Student: The target is a nuclear transport factor 2 family protein from Litoribacter.

Target sequence: METINNTQQLNKALVEAFDEAFSRGDYKAIADLMAEDVEWKMVGEFHLKGKGEIQEMFKSMEGMGLPEIWPSTKVAEGDRIVAEGTMKALDREGKIFRAAYVDSYLINNGKIKVLTSYVTTLKDDINQNPG

Starting minibinder: SSAYERAMEAARELIARLRELRRQALEGRDVEGRVDVGLLMRSFYLEALFDRLAREAAGSSGGKRRELREAKREIERARRRFMRALR

Computed backbone of the complex, before any changes:
Amino acid sequence: METINNTQQLNKALVEAFDEAFSRGDYKAIADLMAEDVEWKMVGEFHLKGKGEIQEMFKSMEGMGLPEIWPSTKVAEGDRIVAEGTMKALDREGKIFRAAYVDSYLINNGKIKVLTSYVTTLKDDINQNPG
Amino acid sequence: SSAYERAMEAARELIARLRELRRQALEGRDVEGRVDVGLLMRSFYLEALFDRLAREAAGSSGGKRRELREAKREIERARRRFMRALR
Repeated sequence: METINNTQQLNKALVEAFDEAFSRGDYKAIADLMAEDVEWKMVGEFHLKGKGEIQEMFKSMEGMGLPEIWPSTKVAEGDRIVAEGTMKALDREGKIFRAAYVDSYLINNGKIKVLTSYVTTLKDDINQNPG
Repeated sequence: SSAYERAMEAARELIARLRELRRQALEGRDVEGRVDVGLLMRSFYLEALFDRLAREAAGSSGGKRRELREAKREIERARRRFMRALR
């Protein structure tokens, strides 16, 4: 029981570190949380294989404004974490897109091995009390 | 089709989508609910892909490398123009 809770706590902390690094644009810190053979699947959009491809994508994003991220529920079982939240994406001119996300993480040896992202744009009628 | 051909088709589809959304925004239509983080992330993914393909072509074909770089620039321009129309 407590060993399982300790592993789940460590995995939740890893996801929190990922979110924090992403919100700062600290792409090196993000890469350090990933396995060398990491996969990042954004469902319906792309599938990146290996840390090198992910780092190349981060390089193309360097001109964008930083996202604001509001993590919420995290569910942990074994090596898998499912994290929900909302975000606001900003460009350099301050324009805002709002989205809800679910990220499913498979963690191996303290590193992200697979990240599967589901992202849905939030519309005004759906976001009666945006945070 | 080859990886090159698939990437160019994906880029053309993305650019057409961004241009159409920009046109609708300029006509006063509400398009904000049709823009998502996934669309923006796909645009960055394609730019990175084209940079990689251009590097892989550097020793063999200047024309192909030029086409890949032009496609990357058009993605950047289409995204930028669309984002400006959202204000």

All structures and binding outcomes here are computed predictions, not assay measurements.

If the binder carries G33->D + M41->W, does its predicted binding get stronger?

Tutor: Yes, it gets stronger, and this design becomes the incumbent. On the binder's second helix, W41 keeps methionine's contacts with the target's W40, M42, F46, M57 and M61 and also reaches F22. The larger ring plausibly fills this hydrophobic pocket better. In the preceding loop, D33 rests against the target's K123, which glycine only grazes. With both mutations arriving together, neither can take the credit.

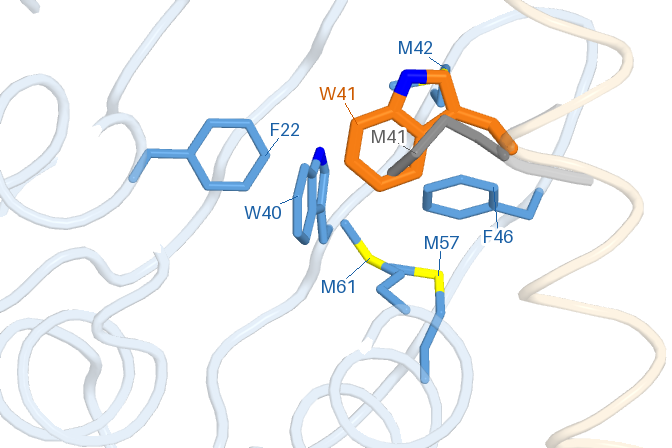
M41->W beside F22, W40, M42, F46, M57 and M61, with the old side chain gray, the new one orange and target residues blue. Here and below, any dashes link polar atoms that lie close in one sampled model; some don't hold up in repeat predictions, and the text doesn't count them.

Student: What happens to predicted binding with L39->G?

Tutor: It goes up, so the incumbent now includes G39. L39, in the second helix, has no lasting target contact, and glycine only brushes the target's E45. The binder shifts, however, and its R42 trades a salt bridge with E45 for packing and a hydrogen bond to that residue's backbone. Any benefit is probably indirect.

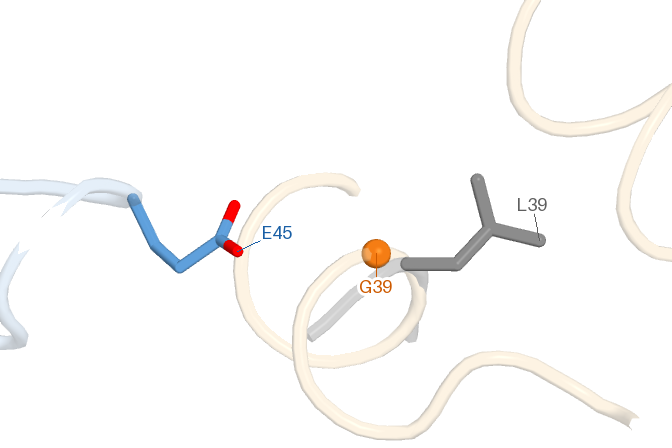
L39->G near the target's E45.

Student: Would swapping the incumbent for the E32->P design improve our predicted hit?

Tutor: No, it is a major setback, with no reliable placement on the target. The binder's E32 lies against the target's D124. Proline may constrain the loop badly, but that contact alone doesn't explain so large a loss.

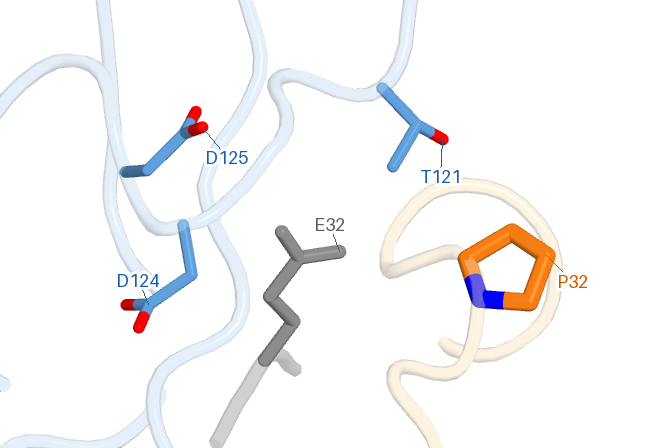
E32->P laid onto the incumbent's pose, near the target's T121, D124 and D125.

Student: What is the expected affinity change for R42->I?

Tutor: A large decrease, and the docking becomes uncertain. Isoleucine is short and nonpolar, so it cannot supply the side-chain hydrogen bond that R42 makes from the second helix to the backbone of the target's E45.

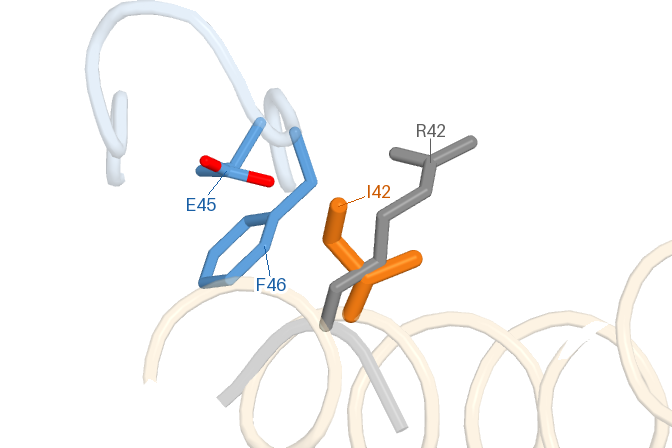
R42->I beside the target's E45 and F46.

Student: What does F44->E do to predicted affinity?

Tutor: It reduces it sharply, leaving no dependable pose. F44, on the same helix, nestles among the target's M57, S60, M61 and M64. Glutamate removes the ring and offers a charge to a methionine-rich patch, a likely mismatch.

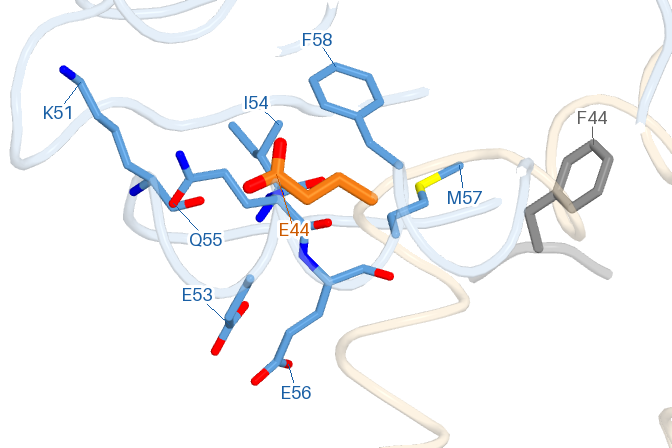
F44->E laid onto the incumbent's pose, near target residues including E53, E56, M57 and F58.

Student: Does W41->L + R52->H impair predicted binding?

Tutor: Yes, severely, and no convincing complex emerges. Leucine offers less bulk to the pocket around the target's F22 and W40. Farther along the binder's helix, the shorter and mostly neutral histidine is a poor substitute in R52's salt bridges with the target's E53 and E56. Either mutation could be responsible.

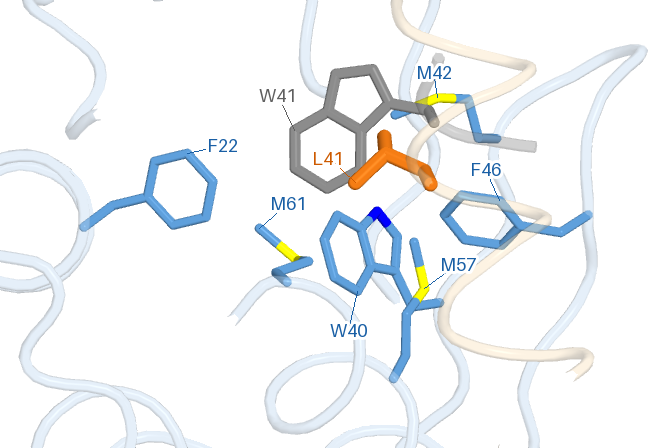
W41->L laid onto the incumbent's pose, among the target's F22, W40, M42, F46, M57 and M61.

Student: If the binder carries R55->P, does its predicted binding get stronger?

Tutor: No, it weakens greatly, and the binder's position becomes unclear. R55 forms a salt bridge with the target's E56. Proline removes that charge and may also distort the second helix.

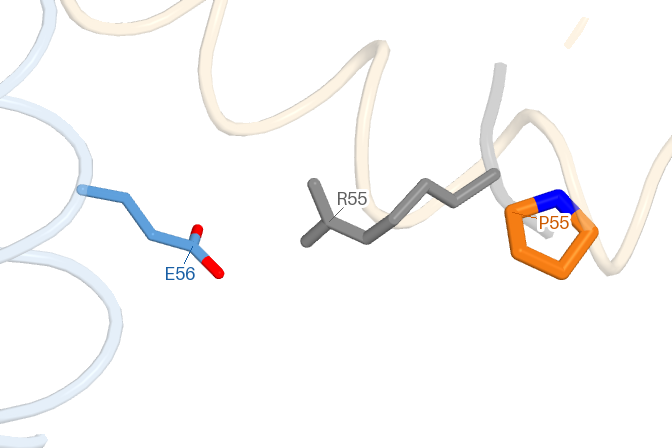
R55->P laid onto the incumbent's pose, opposite the target's E56.

Student: What happens to predicted binding with D33->E + R42->T?

Tutor: It goes far down. The incumbent's D33 touches the target's I96 and hydrogen-bonds to its backbone, whereas E33 lies against K123. T42 still hydrogen-bonds to the target's E45, but loses arginine's packing and backbone bond there. This design alone cannot separate the two effects.

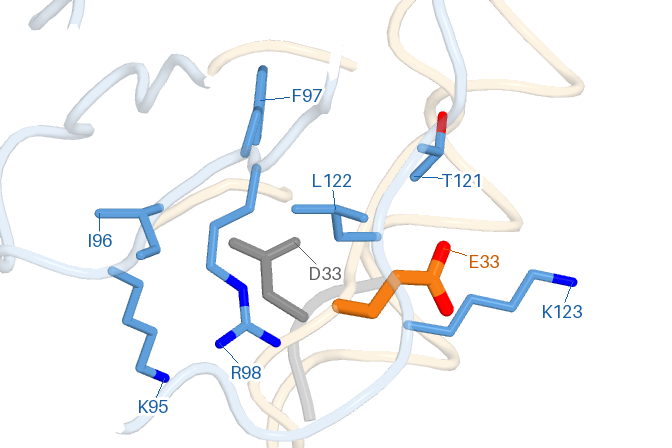
D33->E near target residues including I96, F97 and K123.

Student: Would swapping the incumbent for the V37->Y design improve our predicted hit?

Tutor: No, it is a lateral change, so valine stays. V37, early in the second helix, sits on the target's A99, V119 and T121. Tyrosine trades the T121 packing for M87 and F97 while keeping the backbone hydrogen bond to T121. Meanwhile the binder's L86 loses the target's K95 and F97, so gains and losses may cancel.

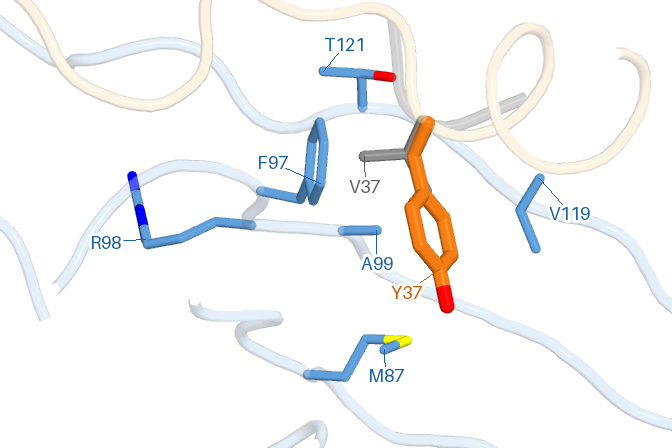
V37->Y among target residues including M87, F97, A99, V119 and T121.

Student: What is the expected affinity change for R42->E?

Tutor: A steep decrease, without a trustworthy pose. Glutamate could repel the target's E45, but neutral replacements also appear in much weaker predictions. The common thread seems to be losing arginine's long reach and its hydrogen bond to the E45 backbone.

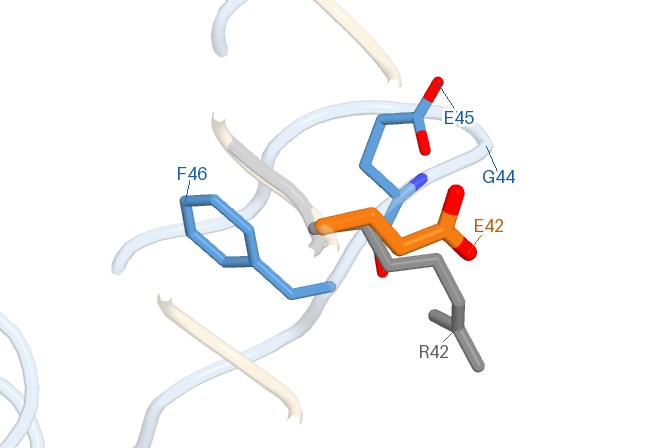
R42->E laid onto the incumbent's pose, near the target's G44, E45 and F46.

Student: What does E32->D + R42->E do to predicted affinity?

Tutor: It reduces it heavily, again with unresolved docking. Aspartate shortens the loop side chain that meets the target's D124, but R42->E does comparable damage alone, so we learn little about position 32.

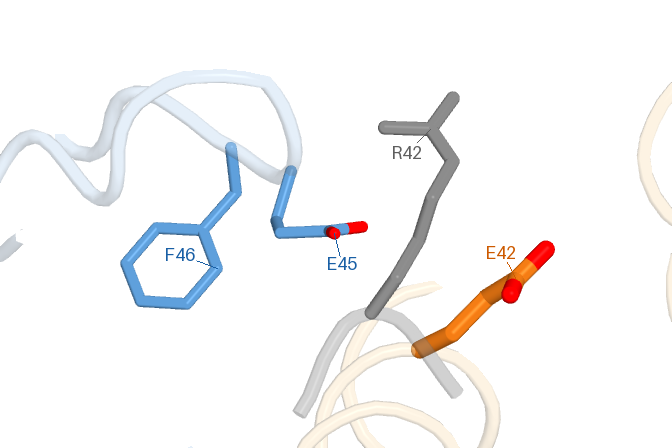
R42->E laid onto the incumbent's pose, beside the target's E45 and F46.

Student: Does D33->I + R52->K impair predicted binding?

Tutor: Yes, badly, and the binder has no secure placement. Isoleucine cannot make D33's side-chain hydrogen bond to the backbone of the target's I96. Lysine keeps the positive charge but lacks arginine's forked tip, which may help bridge the target's E53 and E56. The blame cannot be divided.

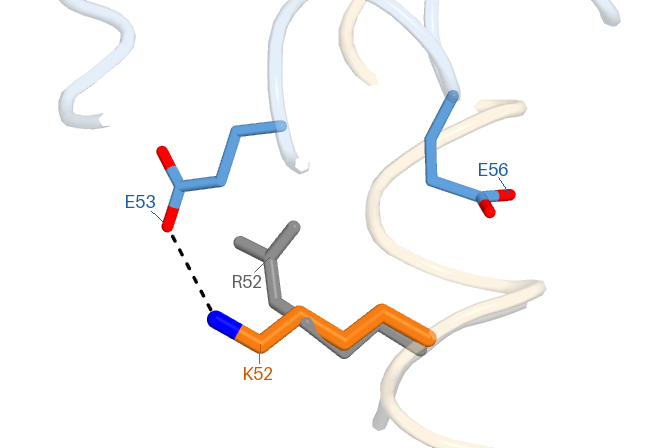
R52->K opposite the target's E53 and E56.

Student: If the binder carries D33->E alone, does its predicted binding get stronger?

Tutor: No, it stays about the same, and the incumbent holds. The longer side chain moves its packing and hydrogen bond from the target's I96 to F97, apparently an even exchange. That points to R42->T as the main problem in the earlier pair.

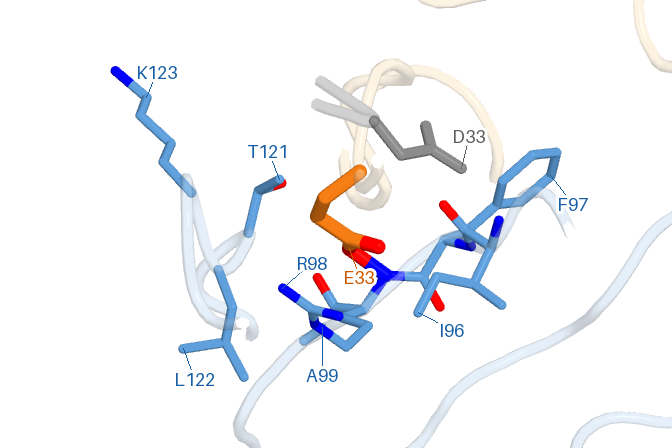
D33->E near target residues including I96 and F97.

Student: What happens to predicted binding with V37->D?

Tutor: It drops a long way, and the pose is no longer credible. Valine and tyrosine both offer nonpolar surface to the target's A99 and V119. Aspartate would probably bury a charge there without a partner.

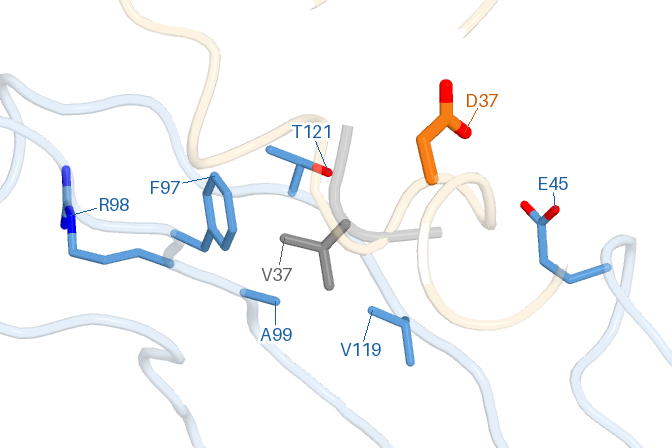
V37->D laid onto the incumbent's pose, near target residues including A99, V119 and T121.

Student: Would swapping the incumbent for the D33->G design improve our predicted hit?

Tutor: Yes, it is an improvement and becomes the incumbent. Restoring the original glycine gives up the hydrogen bond to the target's I96, leaving only glancing contacts, but the binder's E32 now lies against the target's R98. A more flexible loop may settle better. This also suggests that W41 drives the first design's gain, although the background has changed.

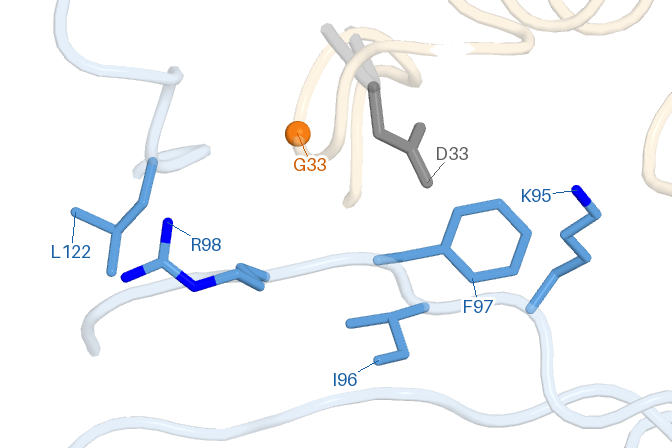
D33->G near the target's K95, I96, F97, R98 and L122.

Student: What is the expected affinity change for Y45->Q?

Tutor: A large decrease, with no well-defined complex. The binder's Y45, midway along the second helix, covers the target's F46 and L48. Polar glutamine probably cannot replace a broad ring against those hydrophobic side chains.

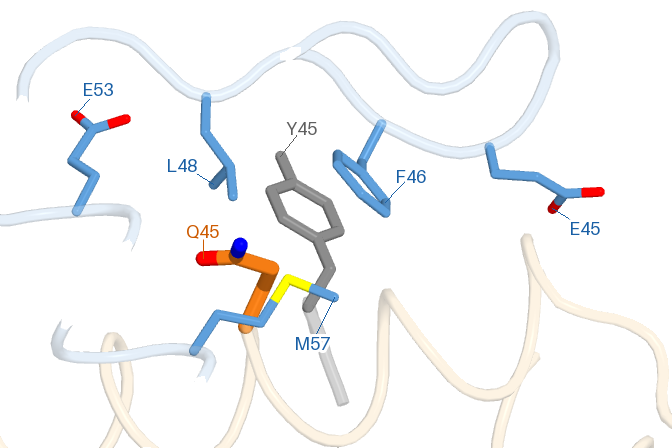
Y45->Q laid onto the incumbent's pose, near target residues including F46 and L48.

Student: What does G38->D do to predicted affinity?

Tutor: It reduces it greatly. G38, early in the second helix, lies just within reach of the target's E45 and T121, while aspartate finds no stable partner. The binder shifts, losing R42's packing on E45 and the contacts of V35 and L86 with the target's F97. There may be too little room here, or too much negative charge.

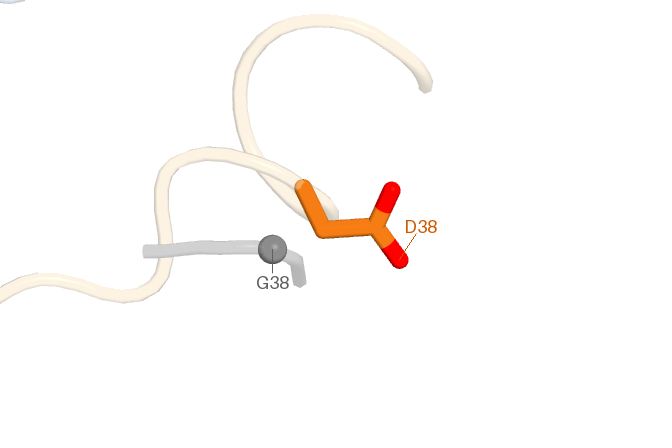
G38->D with the old binder laid onto the new pose, where no target residue is close enough to be drawn.

Student: Does G28->Y impair predicted binding?

Tutor: No, it improves it, giving a new incumbent. G28, in the first helix, has no persistent target contact, and tyrosine merely skims the target's K123. Elsewhere, the binder's R34 and V35 gain backbone-to-backbone hydrogen bonds with the target's I96, and V37 gains packing on T121, while V35 and L86 leave F97. Tyrosine may help by repositioning the loop.

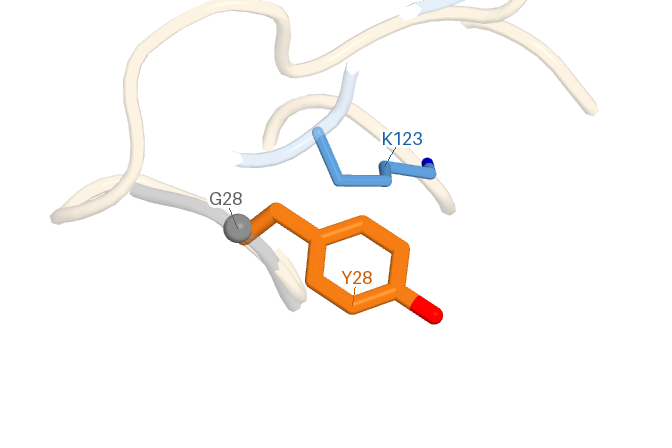
G28->Y near the target's K123.

Student: If this incumbent carries G33->D, does its predicted binding get stronger?

Tutor: No, it weakens instead, so glycine stays. Where G33 only brushes the target, aspartate presses against L122 and K123 and hydrogen-bonds to the backbones of K123 and D124. It also puts its negative charge near D124's, which may outweigh those bonds. Glycine has now beaten aspartate in two backgrounds, so added contacts need not mean a better design.

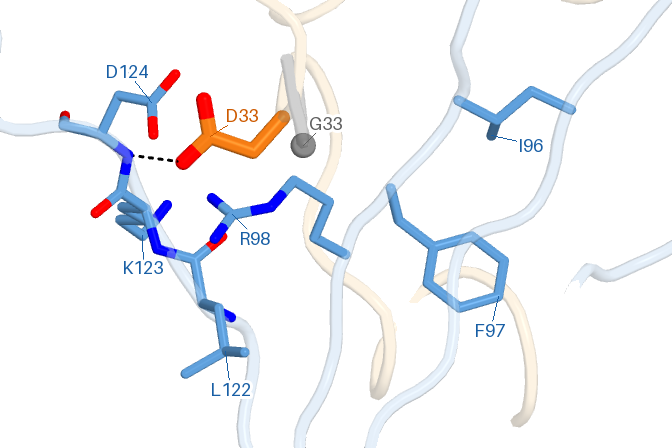
G33->D near target residues including L122, K123 and D124.

Student: Which design is best overall?

Tutor: The one carrying G28->Y + L39->G + M41->W. It is predicted to bind far better than the starting design, with a confidently modelled interface.

Its sequence: SSAYERAMEAARELIARLRELRRQALEYRDVEGRVDVGGLWRSFYLEALFDRLAREAAGSSGGKRRELREAKREIERARRRFMRALR

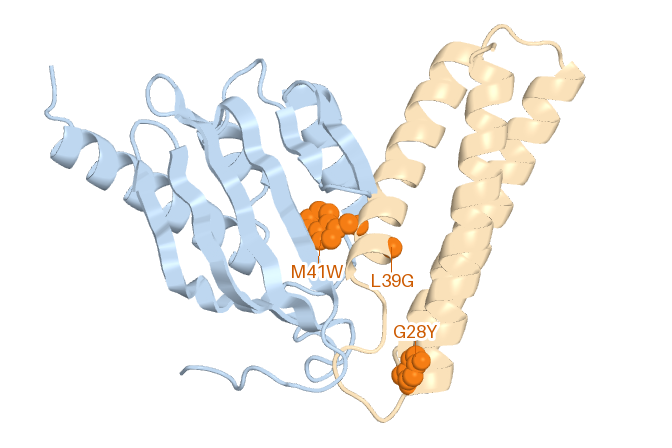
The whole final complex, with the target pale blue, the binder pale orange and the side chains that differ from the start as orange spheres.

Student: What does this target want from a binder?

Tutor: The predictions favor a hydrophobic face on the second helix. That means tryptophan at 41 for the pocket lined by the target's F22, W40 and M42, phenylalanine at 44 for the methionine patch, and tyrosine at 45 over the target's F46 and L48. Position 37 accepts valine or tyrosine against the target's A99 and V119.

Around that face, they favor arginine at 42 for the backbone of the target's E45, and at 55 for its E56. Arginine at 52 pairs with the target's E53 and E56, though it is never mutated alone. They also favor glycine at 33, 38 and 39, and tyrosine at 28, which accompanies backbone pairing between the binder's loop and the target's I96.

They argue against acidic residues at 37, 38, 42 and 44, glutamine at 45, proline at 32 or 55, and trading R42 for a shorter side chain.